# A helical minibinder on the surface of a PAS fold-4 protein

The surface this binder covers, on a PAS fold-4 domain-containing protein from Eubacteriales, is a largely hydrophobic patch of helix and strand, bordered by loops and polar side chains. Nothing here rests on measurement: all structures and effects on binding are computed predictions.

Target sequence: MTEQKIREDQLITAFEMMWGKYHEPVRLIRRDFTIIAVNKACEAVGGVPGVKCNATSPELHKGCQAMEALKTNELKIVNSDRDGIHWTTFWIPVSGIPNYYLHFTNGLNEYMEKLKATSK

Starting minibinder, 70 residues: QSLRERFLELSERFMRAASEKDDDAVLRIAKYFTEGILKAMSREGSEDESFKRLVRGQIKAMEEVLEEFQ

This is the structural model for those sequences.
């Protein structure tokens, strides 16, 4: 049986327990691109649940690995260098729970620190 | 002690503590999150330094939560 009896509120609670204190922005995303939860680091940079993650950044969606991650049930990683920052994007399917994944963008905190240093 | 061993041992302690606090469905989902990380450490993420940093950060986050269980 691959059917889930898991409610989204239970998934959000587990996400907050496991990823709430993680220091980089993390989003929990449904297959339809709806952000259903964000951690505190993500809130600090303006991330909010209830919106579609693909609504505002078309260039990020050219390299999106979300469907591949969900199809293969495997971690997907994209590394790039931009603005003097090494950016790493992760898509991590929630094992055992179809149609949900974690989305991480590492590099944002370093970028924001550099902006603070240059604007003194 | 390898990064995988650190994560596995912490995950076992974490789940034991969490089982006293949350319902079975939340705990099962938390276990799924840890299983996904362990799988990635053995496969796509095994040699990626950025992924290793992610795992180290998750360990730190879980340690902070574990302190709150006490």
């Amino acid at each position: 049986m691959t059917e889930q009896k898991i409610r989204e509120d239970q998934l959000i609670t587990a996400f907050e327990m496991m990823w709430g204190k993680y220091h980089e922005p993390v989003r929990l995303i449904r297959r339809d691109f709806t952000i259903i939860a964000v951690n505190k680091a993500c809130e600090a940079v303006g991330g909010v649940p209830g919106v579609k993650c693909n609504a505002t950044s078309p260039e990020l969606h050219k390299g999106c690995q979300a469907m591949e991650a969900l199809k293969t049930n495997e971690l997907k990683i994209v590394n790039s260098d931009r603005d003097g920052i090494h950016w790493t994007t992760f898509w991590i399917p929630v094992s055992g729970i179809p149609n949900y994944y974690l989305h991480f963008t590492n590099g944002l905190n370093e970028y924001m620190e550099k902006l603070k240093a240059t604007s003194k | 002690q390898s990064l995988r061993e650190r994560f596995l041992e912490l995950s076992e302690r974490f789940m034991r503590a969490a089982s006293e606090k949350d319902d079975d469905a939340v705990l099962r989902i938390a276990k799924y999150f840890t299983e996904g990380i362990l799988k990635a450490m053995s496969r796509e993420g095994s040699e990626d330094e950025s992924f290793k940093r992610l795992v180290r950060g998750q360990i730190k986050a879980m340690e902070e939560v574990l302190e709150e269980f006490q």

Binder helix 2 sets I29 and F33 against the target's helical residues, including L11 and A14, while helix 1 covers target M17 and M18. Helix 3 runs from the target's strands, around T88 and F90, to its loop residue K21. This starting design is the first lead.

## 1. F33I+L54M+Q58A

Relative to the current lead, F33I+L54M+Q58A makes a poorer predicted binder. In helix 2, binder F33 fills a pocket lined by target L11, A14, F15, M18, W19, V94 and L102, of which isoleucine reaches only M18 and V94. In helix 3, A58 loses the hydrogen bond to the target's M18 backbone, while M54 keeps leucine's partners. The underfilled pocket and the missing bond are both plausible costs.

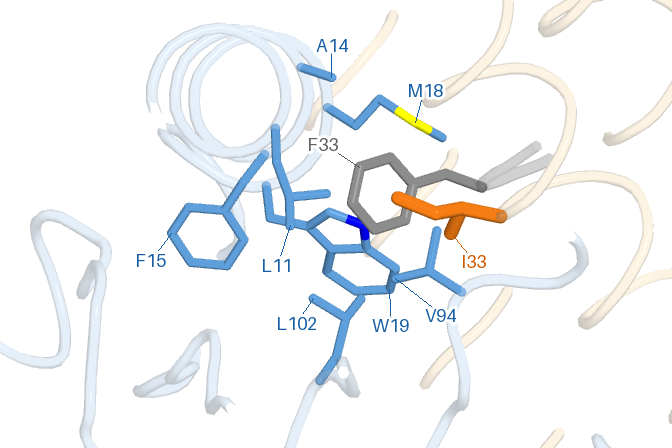
F33I among target F15, M18, W19 and V94, with the old side chain gray, the new one orange and target residues blue. These views use one predicted model apiece and draw its polar contacts as dashes; only those that persist from model to model count as bonds in the text.

## 2. R28Q+Q58N

For R28Q+Q58N, the computed verdict is roughly neutral for binding. Binder R28 only grazes target I6, so glutamine has little to lose there. The shorter amide of N58 still bonds to the target's M18 backbone and rests against W19. The lead stays as it is.

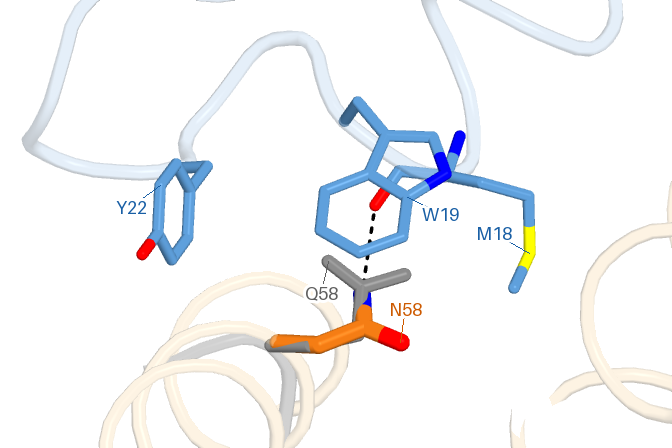
Q58N beside target M18, W19 and Y22.

## 3. A25K+V65T

Variant A25K+V65T is predicted to more or less preserve affinity. Binder position 25 loses its contact with target Q10, and position 65 moves from target K21 to M17. The whole binder shifts: V26 leaves the target's helix, while R4 and F7 of helix 1 meet target L75, I77 and W19. These gains and losses may cancel, and the design is not adopted.

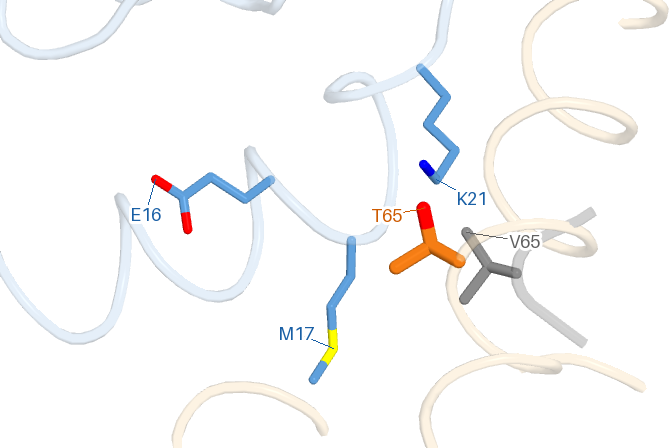
V65T near target E16, M17 and K21.

## 4. E20K+S50D+V65T

It would seem that E20K+S50D+V65T leaves predicted affinity higher. In helix 3, binder D50 trades serine's hydrogen bond to target T88 for bonds to N79 and H86, while still lying against T88. K20 makes no lasting contact, and T65 only brushes target M17 and K21. A carboxylate suited to these polar strand residues is the likeliest explanation, though it is not tested alone. This design becomes the current lead.

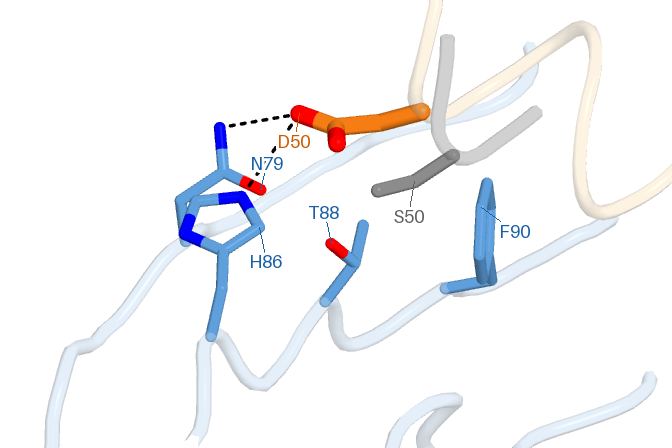
S50D with target N79, H86, T88 and F90.

## 5. V26F+Y32H+R43H

Next to the current lead, V26F+Y32H+R43H is predicted to bind far worse. Histidine at binder loop position 43 gives up the salt bridge to target E74. The bulky F26 leaves target Q10 and T13 and reaches M17. H32 keeps tyrosine's loop contacts and adds a bond to the target's S95 backbone, so the lost charge pair and the altered fit at 26 are the more obvious suspects.

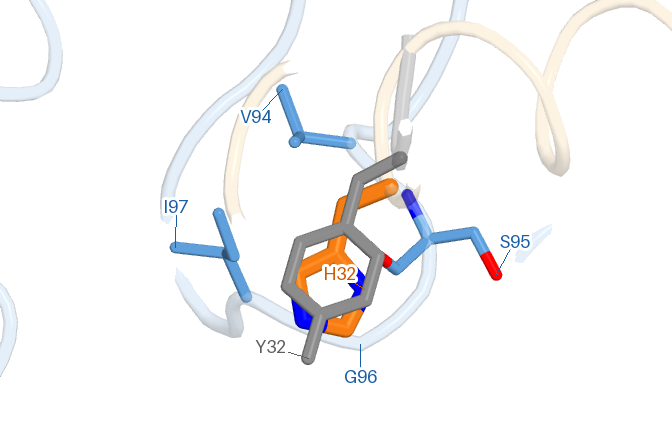
Y32H against target V94, S95, G96 and I97.

## 6. A40T+D50E+E68I

Modeling suggests that, with A40T+D50E+E68I, the binder loses affinity. E50 retains the negative charge but not the hydrogen bonds to target N79 and H86, perhaps because its extra methylene misplaces the carboxylate. I68 cannot form glutamate's salt bridge to target K21. T40 meets target L75 much as alanine does, which points toward the polar losses as the cause.

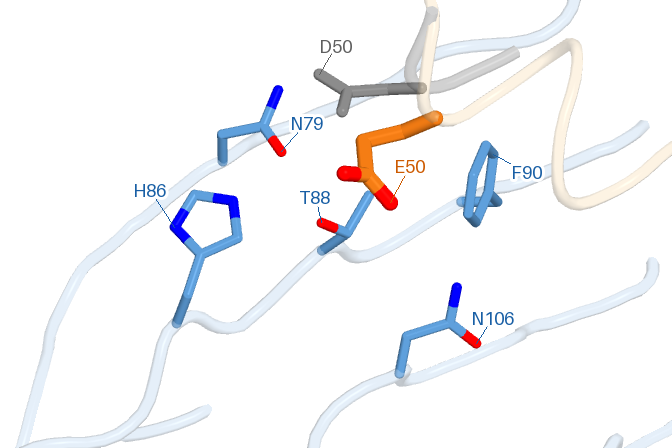
D50E near target N79, H86, T88 and N106.

## 7. A25H+V26F+Q58W

A25H+V26F+Q58W yields a weaker modeled binder than the current lead. H25 stays on target Q10, and W58 keeps the bond to the target's M18 backbone while reaching Y22. F26 again extends to target M17, and binder M15, A18 and D22 again lose their hold on target M17 or M18, as in design 5. A large ring at 26 may crowd these neighbors away.

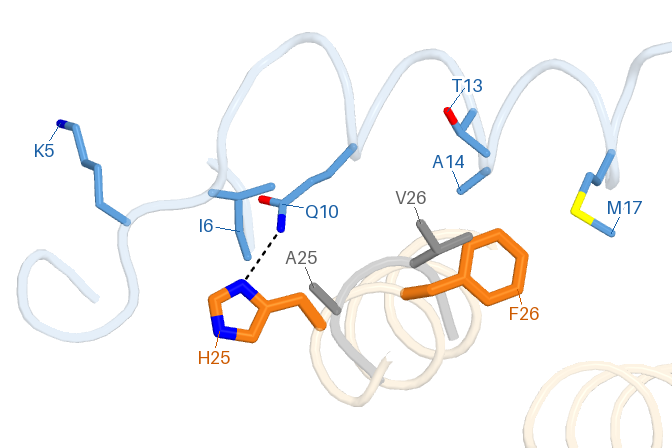
V26F and A25H facing target Q10, T13, A14 and M17.

## 8. Y32T+R53K+E64Q

The change Y32T+R53K+E64Q is computed to be about neutral for binding. Binder T32 keeps target S95 but lets go of G96 and I97, suggesting that the ring's cover of this loop is dispensable. K53 remains peripheral, and Q64 lies against target K21 as glutamate does. None of these mutations is carried forward.

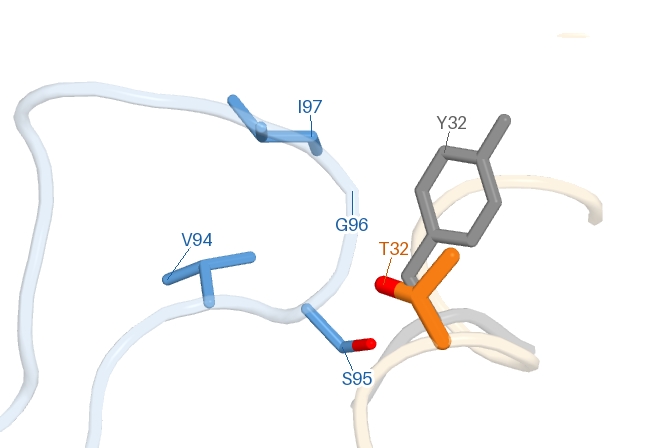
Y32T beside target S95, G96 and I97.

## 9. F14W+F33V+D50L

Variant F14W+F33V+D50L is predicted to lower affinity sharply. The binder cannot be placed reliably, so there are no new contacts to read. In the lead, F14 covers target M17 and M18, F33 fills the pocket, and D50 bonds to target N79 and H86. Valine is probably too small for the pocket and leucine's side chain cannot hydrogen-bond, but their shares of the loss, and tryptophan's, are unknown.

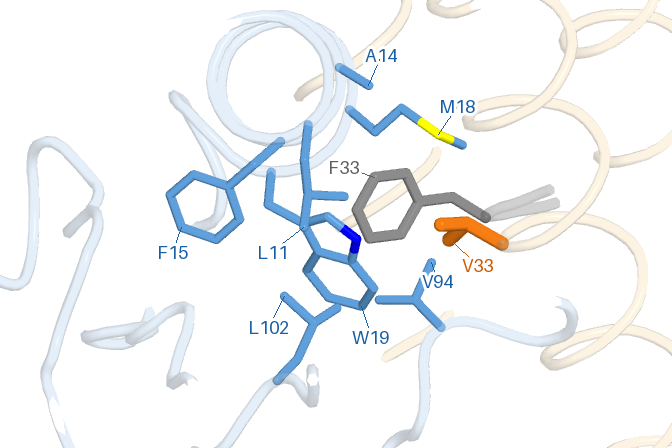
F33V with target L11, F15, M18, W19 and L102.

## 10. I29V+D50S+T65S

I29V+D50S+T65S appears to leave computed affinity lower. The smaller binder V29 loses target Q10 but keeps its hydrophobic partners. S50 hydrogen-bonds to target N79, H86 and T88, and S65 to the target's M17 backbone, so the contacts alone do not explain the decline. Looser packing at 29 or the missing charge at 50 may outweigh the added bonds.

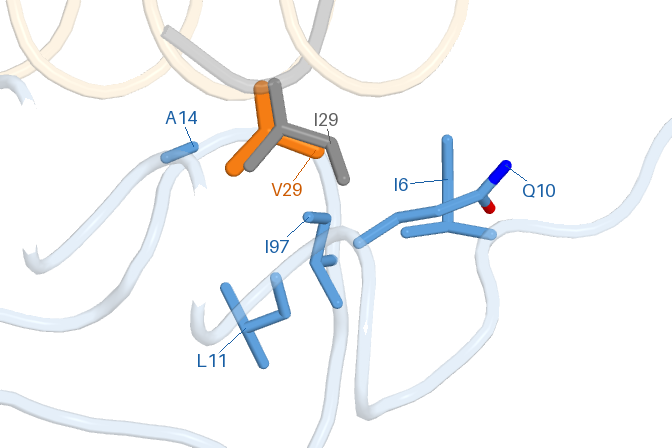
I29V among target I6, Q10, L11, A14 and I97.

## 11. L54M+A61S+T65S

Beside the current lead, L54M+A61S+T65S is expected to bind about equally well. Binder M54 takes over leucine's place on target F90 and F104, and nearby F51 picks up target I77. S61 keeps target K21 but loses Y22, while S65 stays at the margin. These small changes along helix 3 may offset one another, and the lead is unchanged.

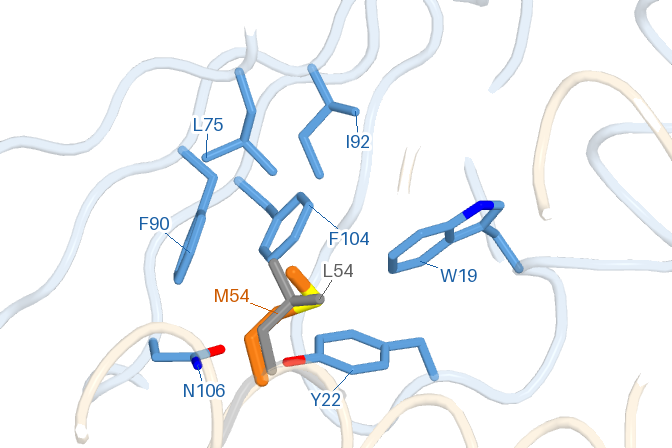
L54M near target W19, F90, I92 and F104.

## 12. K39L+A61E

Modeling suggests that K39L+A61E costs the binder much of its affinity. In the lead, K39 bonds to the target's N73 backbone and A61 sits against target K21 and Y22. Neither replacement keeps a stable contact, and the binder docks differently. Leucine lacks lysine's hydrogen-bond donor, and glutamate may be too large or too polar for alanine's niche; either could unseat the binder.

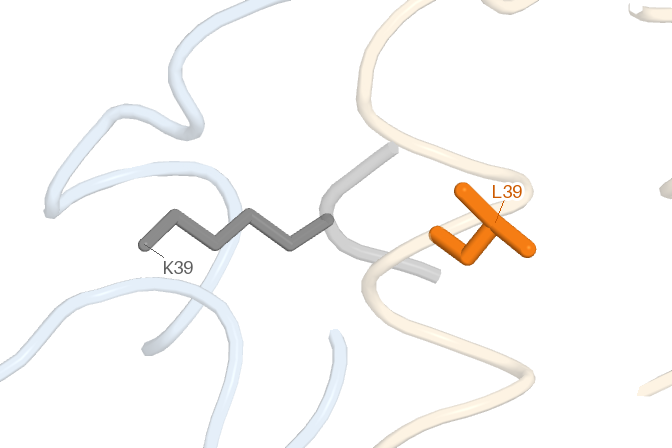
K39L, with the old binder laid onto the new pose and no target residue near enough to draw.

## 13. L54M+Q58N

Relative to the current lead, L54M+Q58N makes a better predicted binder. The direct partners are unchanged: M54 lies on target F90 and F104, and N58 bonds to the target's M18 backbone and touches W19. Binder F51 gains target I77.

Each mutation has already appeared in a neutral design with other companions, and the I77 contact also arises in design 11, so it cannot explain the gain alone. A flexible methionine and a shorter amide, one turn apart, may together seat helix 3 more comfortably. This design becomes the current lead.

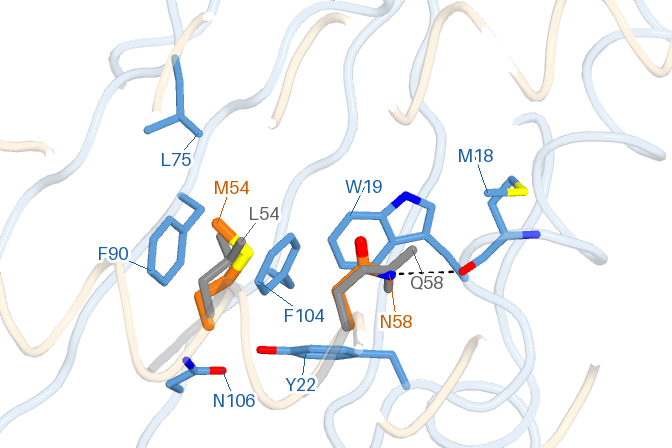
L54M and Q58N with target M18, W19, F90 and F104.

## 14. D23M+Y32L+D50S

For D23M+Y32L+D50S, the computed verdict is strongly destabilizing for binding. Binder loop residue M23 moves onto target M17, while D22 loses that contact, M15 loses target M18 and V26 loses target Q10. L32 gives up target G96. S50 again bonds to target N79, H86 and T88, but carries no charge. Disturbed packing around the binder's loop and removal of the carboxylate may both contribute.

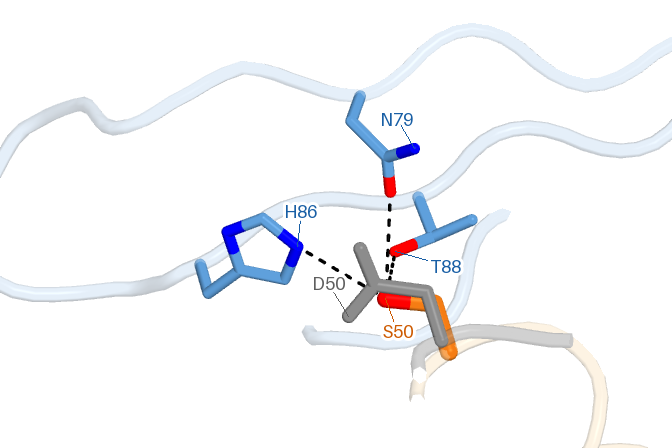
D50S beside target N79, H86 and T88.

## 15. R28S+F33Y+G57I

Variant R28S+F33Y+G57I is predicted to be affinity-lowering. Binder Y33 stays in the pocket and bonds to the target's L11 backbone in place of packing against that residue. I57 gains target Y22, and S28 gives up only a glancing contact. No large loss is visible, though burying a hydroxyl among hydrophobic side chains may cost more than its bond repays.

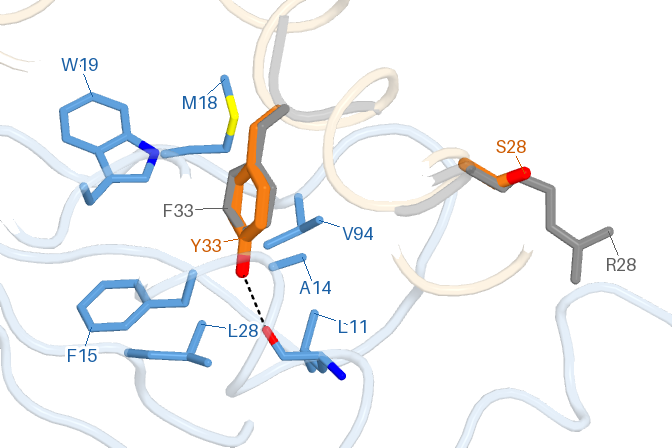
F33Y and R28S with target L11, F15, M18, W19 and V94.

## 16. V26T+R28Y+E64D

It would seem that V26T+R28Y+E64D leaves predicted affinity lower. Threonine resembles valine in shape, yet binder T26 loses the packing on target Q10, T13 and A14, possibly because its hydroxyl prefers water. Y28 reaches target Q10 and L11 and bonds to the R7 backbone, which may also pull helix 2 out of its best fit. D64 stays on target K21.

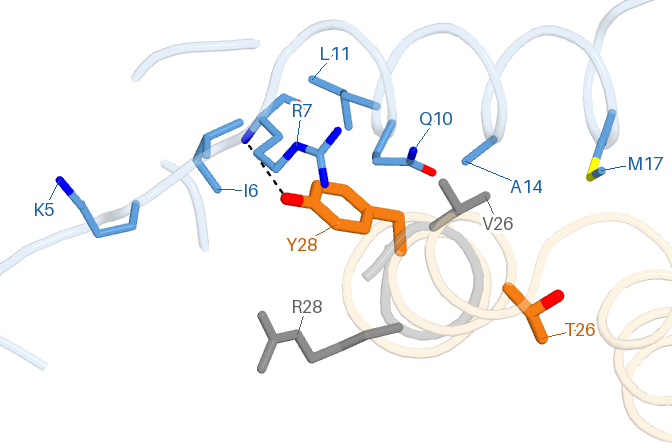
R28Y and V26T near target R7, Q10, L11 and A14.

## 17. F14W+A18Y+F33E

Next to the current lead, F14W+A18Y+F33E is predicted to bind worse. Binder E33 has no stable contact with the pocket, consistent with the cost of burying a charge, and the binder adopts a different pose. In helix 1, W14 still covers target M17 and M18, and Y18 touches target A14 and M17, apparently without making up the loss.

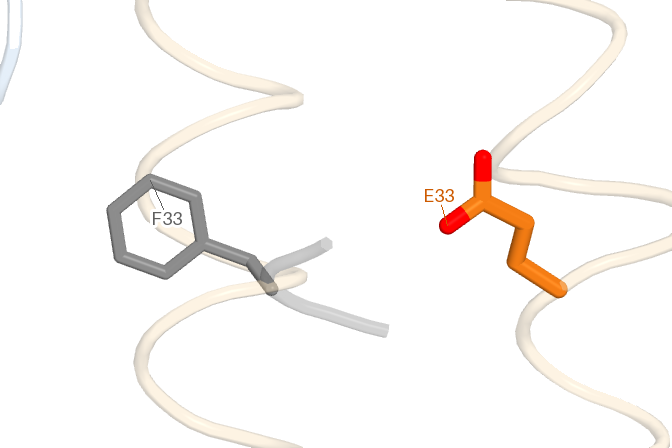
F33E, with the old binder superimposed on the new pose and no target residue close enough to show.

## What the target wants from a binder

The best design overall is design 13, which carries E20K+S50D+L54M+Q58N+V65T. It is predicted to bind better than the start, and its interface is modeled with confidence.

Final sequence: QSLRERFLELSERFMRAASKKDDDAVLRIAKYFTEGILKAMSREGSEDEDFKRMVRGNIKAMEETLEEFQ

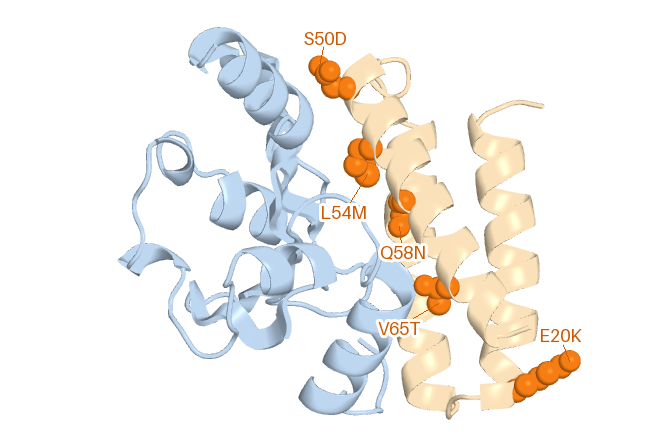
The final complex, with the target pale blue, the binder pale orange and side chains that differ from the start as orange spheres.

The predictions favor a hydrophobic center on binder helix 2: phenylalanine at 33 in the pocket around target F15, M18 and W19, supported by isoleucine at 29 and a compact valine at 26. Binder F14 and M15 cover the target's methionines alongside. On helix 3, they favor aspartate at 50 near target H86, and methionine at 54 on target F90 and F104 paired with asparagine at 58 on the target's M18 backbone. At the rim, the best design keeps a small A61, the backbone bond from K39 to target N73, and salt bridges from R43 to target E74 and from E68 to target K21. Binder positions 53, 64 and 65 appear more tolerant, as does 32 when it holds threonine.

Because the mutations come in groups, each preference is an inference. The predictions disfavor designs with smaller, hydroxyl-bearing or charged residues at 33, bulky or polar ones at 26, substitutes for aspartate at 50, or nonpolar residues in place of the rim's charged ones. An added hydrogen bond is no assurance of better predicted binding when it comes at the expense of packing or charge.